# Changes to a minibinder against PilM

The starting design is a 69-residue helical minibinder that rests mainly on its second helix against loops and strands of the target, PilM from Burkholderiales. All structures and binding outcomes here are computed predictions, not assay measurements.

Target sequence: MWNAAVMAILIAVAGVYATRNTETLDNVQAAQAASMAAEMGIYRNAVINYFSEHASSYNTVSTAVLKSGGYLPSWSRLYQQAAPLAWNNFRDATGVIYIYATALPERNLNAELASLAQNSVLFGIYDSTTNRLQSPVAGDTLIPTTAISAMSIPNGAPVWIAMIK

Starting design: SNDDEKDRRDKALAKQLKPILKKILKAHGKNYTEKQIDDREIAILILVKKAGSLKEVMEKFIKLAEKLV

Co-folded model of the target and the binder:
Amino acid sequence: MWNAAVMAILIAVAGVYATRNTETLDNVQAAQAASMAAEMGIYRNAVINYFSEHASSYNTVSTAVLKSGGYLPSWSRLYQQAAPLAWNNFRDATGVIYIYATALPERNLNAELASLAQNSVLFGIYDSTTNRLQSPVAGDTLIPTTAISAMSIPNGAPVWIAMIK
Amino acid sequence: SNDDEKDRRDKALAKQLKPILKKILKAHGKNYTEKQIDDREIAILILVKKAGSLKEVMEKFIKLAEKLV
Repeated sequence: MWNAAVMAILIAVAGVYATRNTETLDNVQAAQAASMAAEMGIYRNAVINYFSEHASSYNTVSTAVLKSGGYLPSWSRLYQQAAPLAWNNFRDATGVIYIYATALPERNLNAELASLAQNSVLFGIYDSTTNRLQSPVAGDTLIPTTAISAMSIPNGAPVWIAMIK
Repeated sequence: SNDDEKDRRDKALAKQLKPILKKILKAHGKNYTEKQIDDREIAILILVKKAGSLKEVMEKFIKLAEKLV
């Protein structure tokens, strides 16, 4: 009853279904990664704007201050969240601002974040082995990340640098 | 104050090193946007501010140029 031709047809049909499901999952994962990348960008802009207006302030600006000061847009999902954000900040004594993930994202965001950063050398990943920002476009940037080494940042977590000019 | 003057010198040095980096990147076939070049100036400024001497700045700038091309 069943022959090699029928088996080949069933395998091909199963392959088409598997391929279609994989494309749908990839699209959902890409949209989620793009959304999280956009949120990091909004958060970074809020932090930059805060420290630009408070040039003598260092260390960490809290999410509550970013909200009450009007730095986080009220339309953003970051403003609506009640739980701790996925992002945090630190401004060191030199004035360097570090925007970083507090944990490894569930999805790898590096491509989406690098694209959002326009392939800036100021975006990279945390690497405790070198203690320097590792850029997806330039490799080792020589920019030290020792100022945030006590923050328990996992290796591979996105880090986005800023400096107020 | 001394901090303000140091800040101005640090920014001026980074600004002077930017065109040199731009020429090095171009010589290696890199076609970076103005924003990408401006962000590299910020990377240079960070290295300048964290260095303890001009010698250290120049050594790190050369390494930065070699790694970022």

One end of helix 2 meets the target's Gln118 to Leu122 loop, its middle lies against target Val96, Leu142 and Ile143, and its other end reaches target Asp92 and Thr94. Helix 3 touches target Val121, Asp140 and Leu142. Each step changes the baseline, the best design so far.

## Step 1: K67F

Binder Lys67, in helix 3, lies against target Asp140 and Leu142. Swapped into the baseline, K67F leaves predicted binding about the same and is not kept. Phe67 touches only Leu142, so a positive charge near Asp140 seems dispensable.

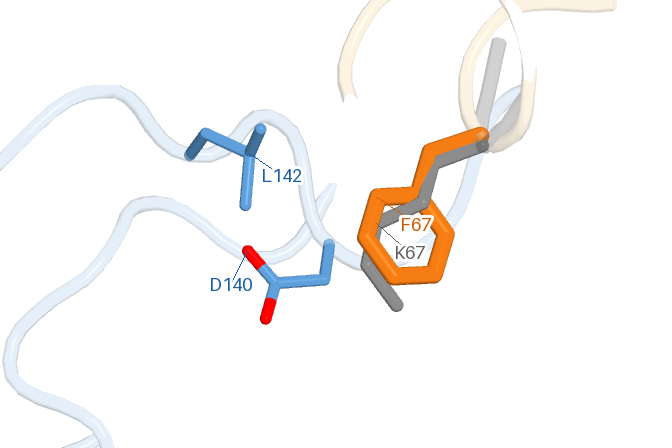
K67F near target Asp140 and Leu142, with the old side chain gray, the new one orange and target residues blue. Only one of the repeated predictions is pictured each time, with dashes for its possible hydrogen bonds; only those that persist from model to model count as bonds in the text.

## Step 2: K35Y

Binder Lys35, in helix 2, rests on target Gln118. The binder with K35Y is predicted to underperform the baseline, which stays. Tyr35 keeps that contact and hydrogen-bonds to the backbone of target Ala117, while binder Ile46 gains target Met163. However, binder Gln36 loses its hydrogen bond and Ala43 leaves target Ile143, perhaps outweighing the gains.

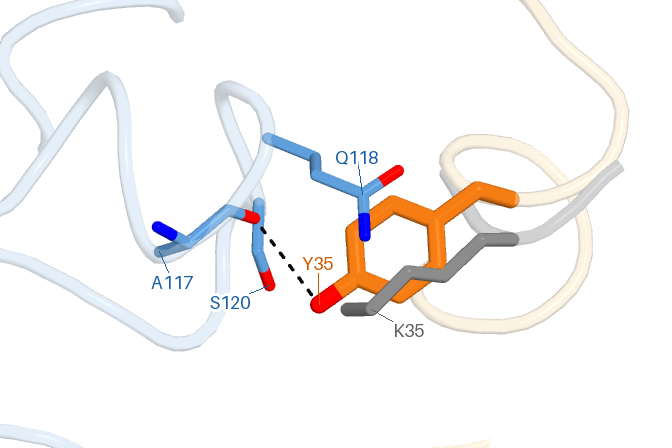
K35Y with target Ala117, Gln118 and Ser120.

## Step 3: D39S

Binder Asp39 hydrogen-bonds to target Ser120 and nestles against it and Leu122. With D39S, binding would probably be severely compromised, so the change is dropped. The model cannot place the binder reliably. Serine is shorter and uncharged, and may fail to replace the carboxylate's hydrogen bond.

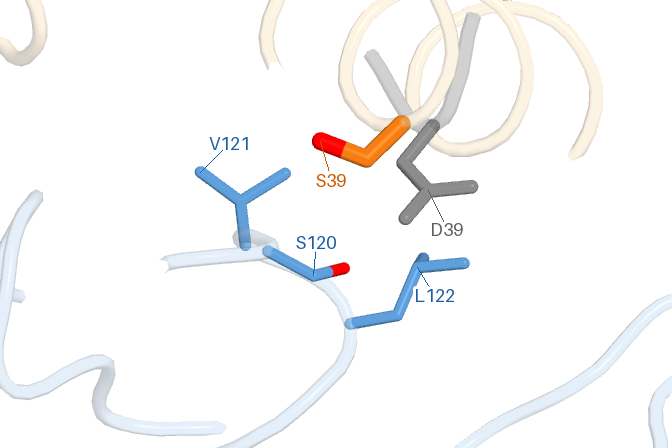
D39S with target Ser120, Val121 and Leu122.

## Step 4: R40Y/L47Q

In helix 2, binder Arg40 contacts target Val121 and Leu47 contacts target Leu142. R40Y/L47Q is predicted to enhance affinity and becomes the baseline.

Tyr40 stays on Val121, and Gln47 keeps Leu142 while adding a hydrogen bond to its backbone. Binder Gln36 shifts its hydrogen bond from the backbone of target Gln118 to that of Asn119, and binder Ile42 gains target Met163. Either a ring against valine or the added hydrogen bond could help; their effects are not separated.

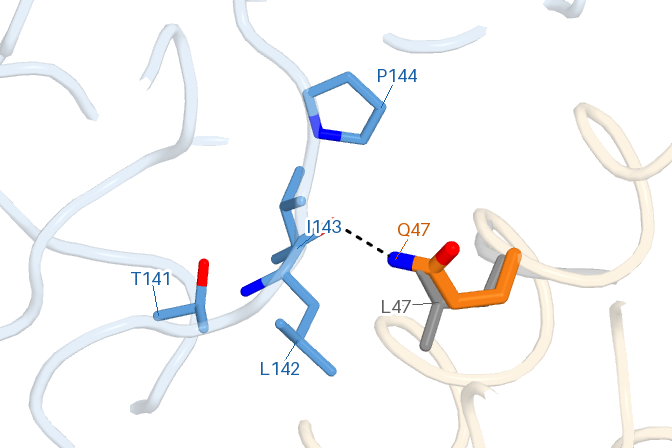
L47Q with target Thr141 to Pro144.

## Step 5: D39Y/K49E

Binder Asp39 holds target Ser120 and Leu122, while Lys49 lies on target Thr94 and Met163. With D39Y/K49E in place, predicted binding is far weaker, and the pair is discarded. No dependable pose emerges. As in step 3, losing aspartate may be enough, though the charge reversal at 49 could contribute.

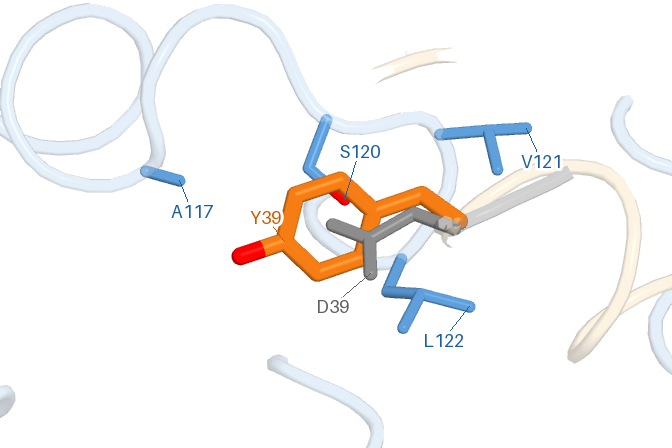
D39Y laid onto the baseline's pose, with target Ala117 and Ser120 to Leu122.

## Step 6: Q36L

Binder Gln36 touches target Asn119 and hydrogen-bonds to its backbone. The Q36L variant is modelled as a much worse binder and is set aside. Leu36 finds no stable partner, and binder Leu64 replaces Lys67 against target Leu142. Leucine's side chain cannot hydrogen-bond, which probably loosens this end of the helix.

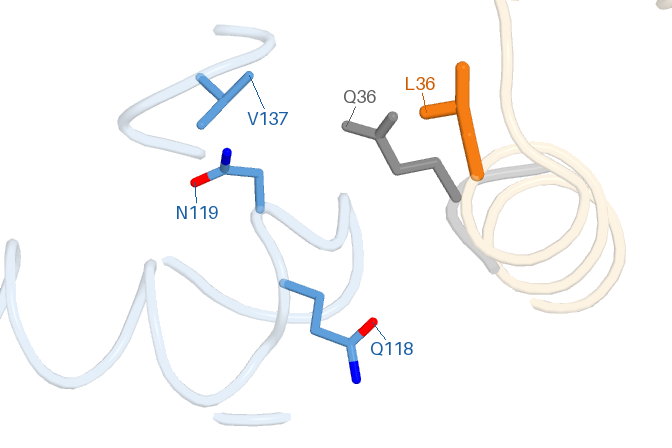
Q36L with target Gln118, Asn119 and Val137.

## Step 7: K35A

Binder Lys35 still leans on target Gln118. Introducing K35A does not appreciably alter predicted binding, and the baseline stands. Ala35 only grazes Gln118, suggesting that the long lysine adds little.

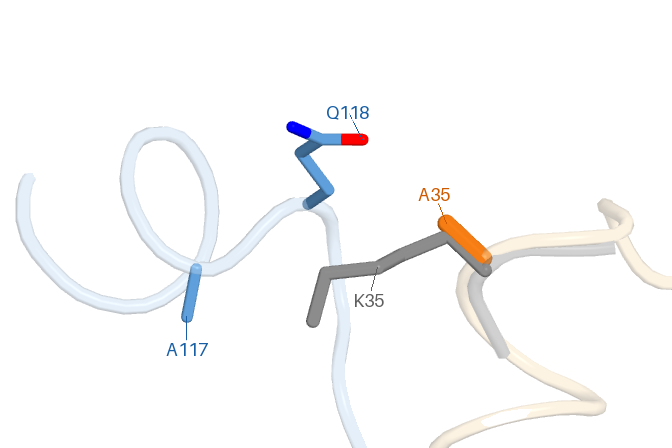
K35A with target Ala117 and Gln118.

## Step 8: K50S/K60M

Binder Lys50 forms a salt bridge with target Asp92, hydrogen-bonds to Thr94 and touches Pro144; Lys60, in helix 3, just brushes target Leu142. The binder with K50S/K60M is predicted to fall far short of the baseline, which is retained.

Ser50 hardly reaches Pro144, and Met60 remains marginal. Binder Ile42 also loses target Met163, and Gln47 its hydrogen bond. Losing Lys50's charge and reach is the likelier cause, though it is not isolated.

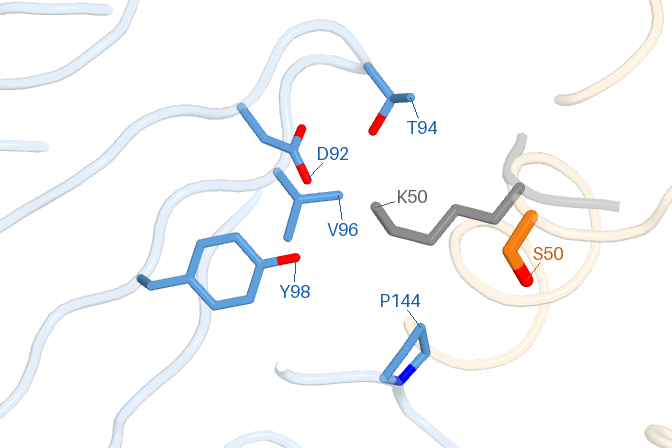
K50S with target Asp92, Thr94 and Pro144.

## Step 9: I42Y/A43I

Binder Ile42 sits against target Leu122 and Met163, and Ala43 against target Ile143. With I42Y/A43I, binding would probably be badly compromised, and neither change is kept. The pose becomes uncertain. Both replacements are bulkier, so either might crowd a close-fitting surface.

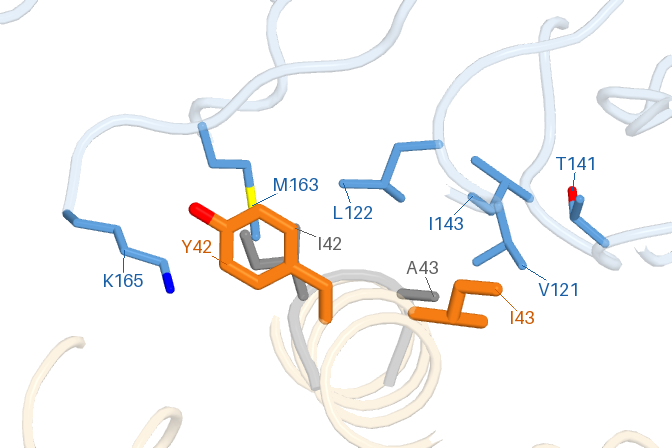
I42Y/A43I with target Leu122, Ile143 and Met163.

## Step 10: I46A

Binder Ile46 fits against target Val96 and Ile143. I46A is predicted to reduce affinity sharply and is rejected. With no trustworthy pose to inspect, the likely explanation is that alanine leaves this hydrophobic patch unfilled.

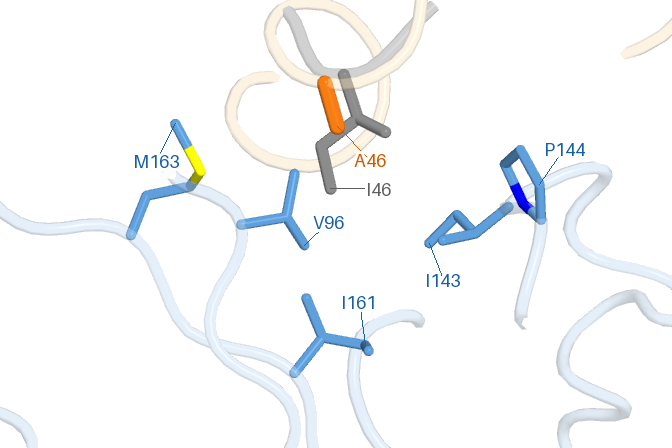
I46A laid onto the baseline's pose, with target Val96, Ile143 and Met163.

## Step 11: L45S/Q47M

Binder Leu45 skims target Met163, and Gln47 touches target Leu142 and hydrogen-bonds to its backbone. With L45S/Q47M in place, computed binding is much weaker, so the baseline holds. The binder has no well-defined placement. Serine may weaken helix 2, and methionine gives up the hydrogen bond, but the contacts do not settle the cause.

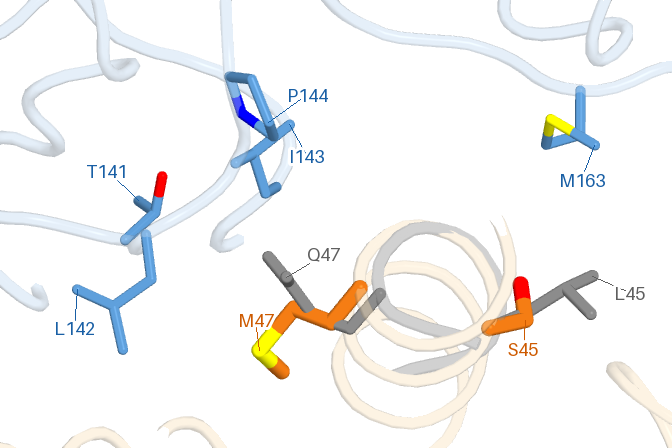
L45S/Q47M with target Leu142, Ile143 and Met163.

## Step 12: K35Y/L64F

Binder Lys35 contacts target Gln118, while Leu64, in helix 3, lightly touches target Thr141 and Leu142. The K35Y/L64F variant is predicted to be a better binder and becomes the baseline.

Tyr35 stays on Gln118, Phe64 reaches target Val121, and binder Lys67 leaves target Asp140 and Leu142. Since K35Y alone fared worse in step 2, Phe64's hydrophobic contact is a plausible source of the gain. The background differs, however, and L64F is not tested alone.

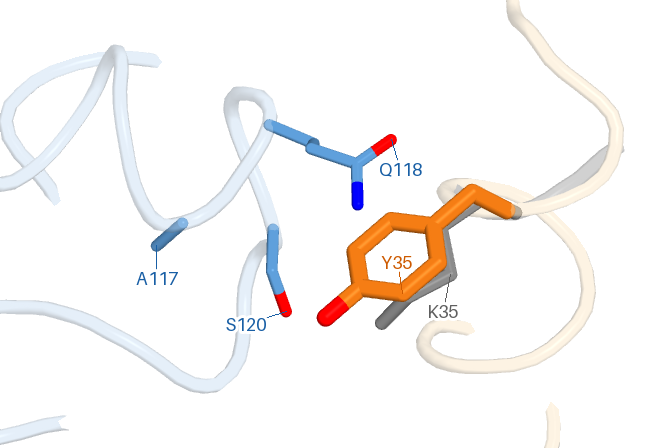
K35Y with target Ala117, Gln118 and Ser120.

## Step 13: L45A/K63Q

Binder Leu45 now presses on target Met163, and Lys63, in helix 3, is scarcely in contact with target Leu142. Swapped into the baseline, L45A/K63Q greatly impairs predicted binding and is dropped. No reliable pose results. Together with step 11, this suggests that Leu45's bulk supports the interface or the fold, although both steps include another change.

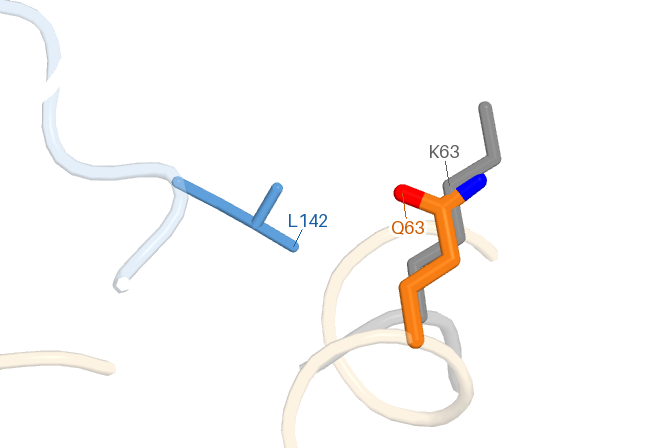
K63Q with target Leu142.

## Step 14: Q47F

Binder Gln47 hydrogen-bonds to the backbone of target Leu142. The binder with Q47F is predicted to outbind the baseline and replaces it.

Phe47 covers target Leu142 and Ile143. Binder Lys11, in helix 1, gains a hydrogen bond to the backbone of target Lys165, and binder Lys50 gains one to target Thr94. A broad ring on these nonpolar side chains apparently more than repays glutamine's lost hydrogen bond.

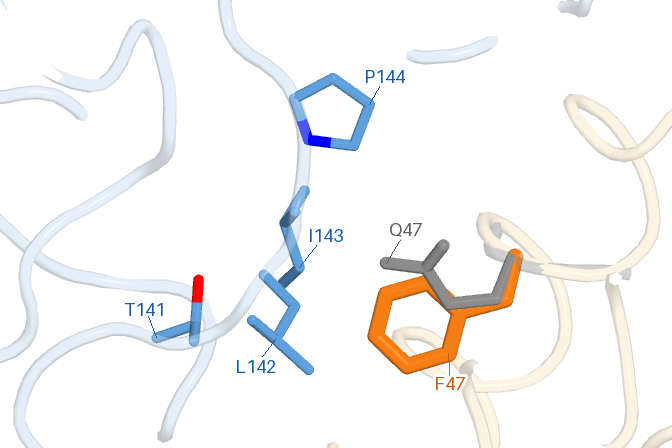
Q47F with target Thr141 to Pro144.

## Step 15: Q36L/F47N

Binder Gln36 bonds to the backbone of target Asn119, and Phe47 lies across target Leu142 and Ile143. With Q36L/F47N, binding would probably be heavily compromised, so the baseline remains. The model finds no convincing pose. Q36L was costly by itself in step 6, and small, polar asparagine probably covers the hydrophobic patch poorly.

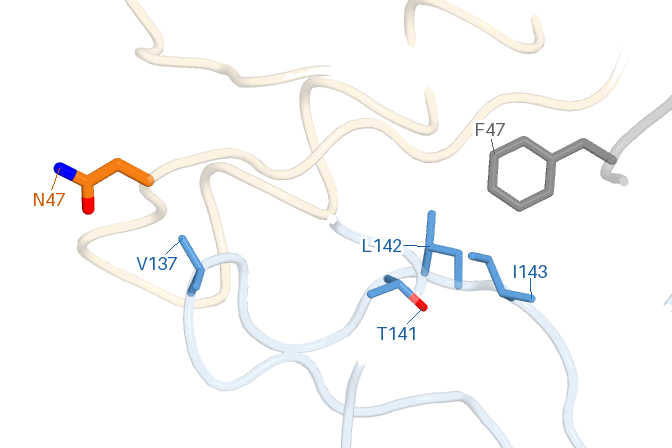
F47N laid onto the baseline's pose, with target Leu142 and Ile143.

## Step 16: I46L/K50E

Binder Ile46 contacts target Val96, Ile143 and Met163, while Lys50 engages target Asp92, Thr94 and Pro144. I46L/K50E is predicted to reduce affinity and is not adopted.

Leu46 keeps Val96 but trades its other partners for Pro144. Glu50 stays on Pro144 and hydrogen-bonds to target Thr146, without the salt bridge. Binder Asp7 and Lys11 now bond to target Thr94, while binder Gln36 loses its hydrogen bond and Asp39 its packing against target Ser120. Repulsion from Asp92, leucine's different branching, or both may shift the binder.

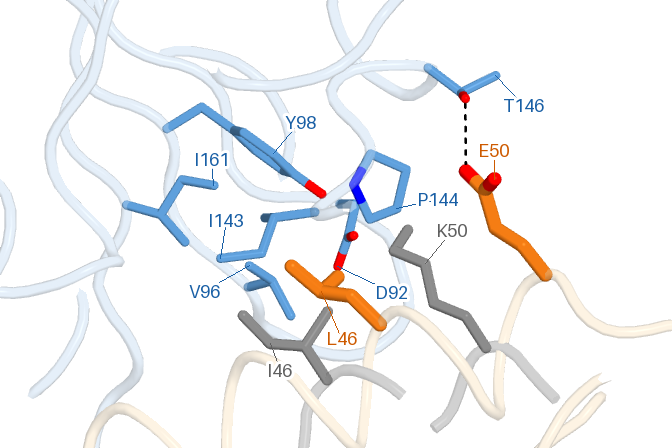
I46L/K50E with target Asp92, Val96, Ile143, Pro144 and Thr146.

## The resulting design

The best design comes from step 14 and carries K35Y/R40Y/L47F/L64F relative to the start. It is predicted to bind far better than the starting design, with a confidently modelled interface.

Final sequence: SNDDEKDRRDKALAKQLKPILKKILKAHGKNYTEYQIDDYEIAILIFVKKAGSLKEVMEKFIKFAEKLV

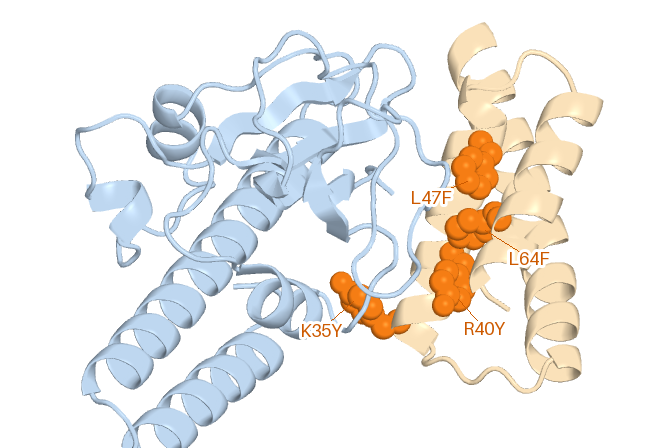
The final complex, with the target pale blue, the binder pale orange and side chains that differ from the start as orange spheres.

## What this target wants from a binder

The predictions favor a helix with a hydrophobic middle and polar anchors at its ends. At one end, binder Gln36 bonds to the backbone of target Asn119, and Asp39 to target Ser120. At the other, binder Lys50 pairs with target Asp92, though its role is inferred from paired changes.

Between them, the predictions favor binder Ile46 on target Val96, Ile143 and Met163, and Phe47 on target Leu142 and Ile143. Binder Ile42, a small Ala43 and Leu45 appear worth keeping, as do the rings of Tyr40 and Phe64 on target Val121, though none is tested alone. Binder position 67 tolerates phenylalanine and 35 tolerates alanine, while tyrosine at 35 seems to depend on context.

The predictions argue against replacing Gln36 with leucine, removing Asp39 or shrinking Ile46. More tentatively, they disfavor removing or reversing the charge at 50, shrinking 45, and enlarging 42 and 43 together.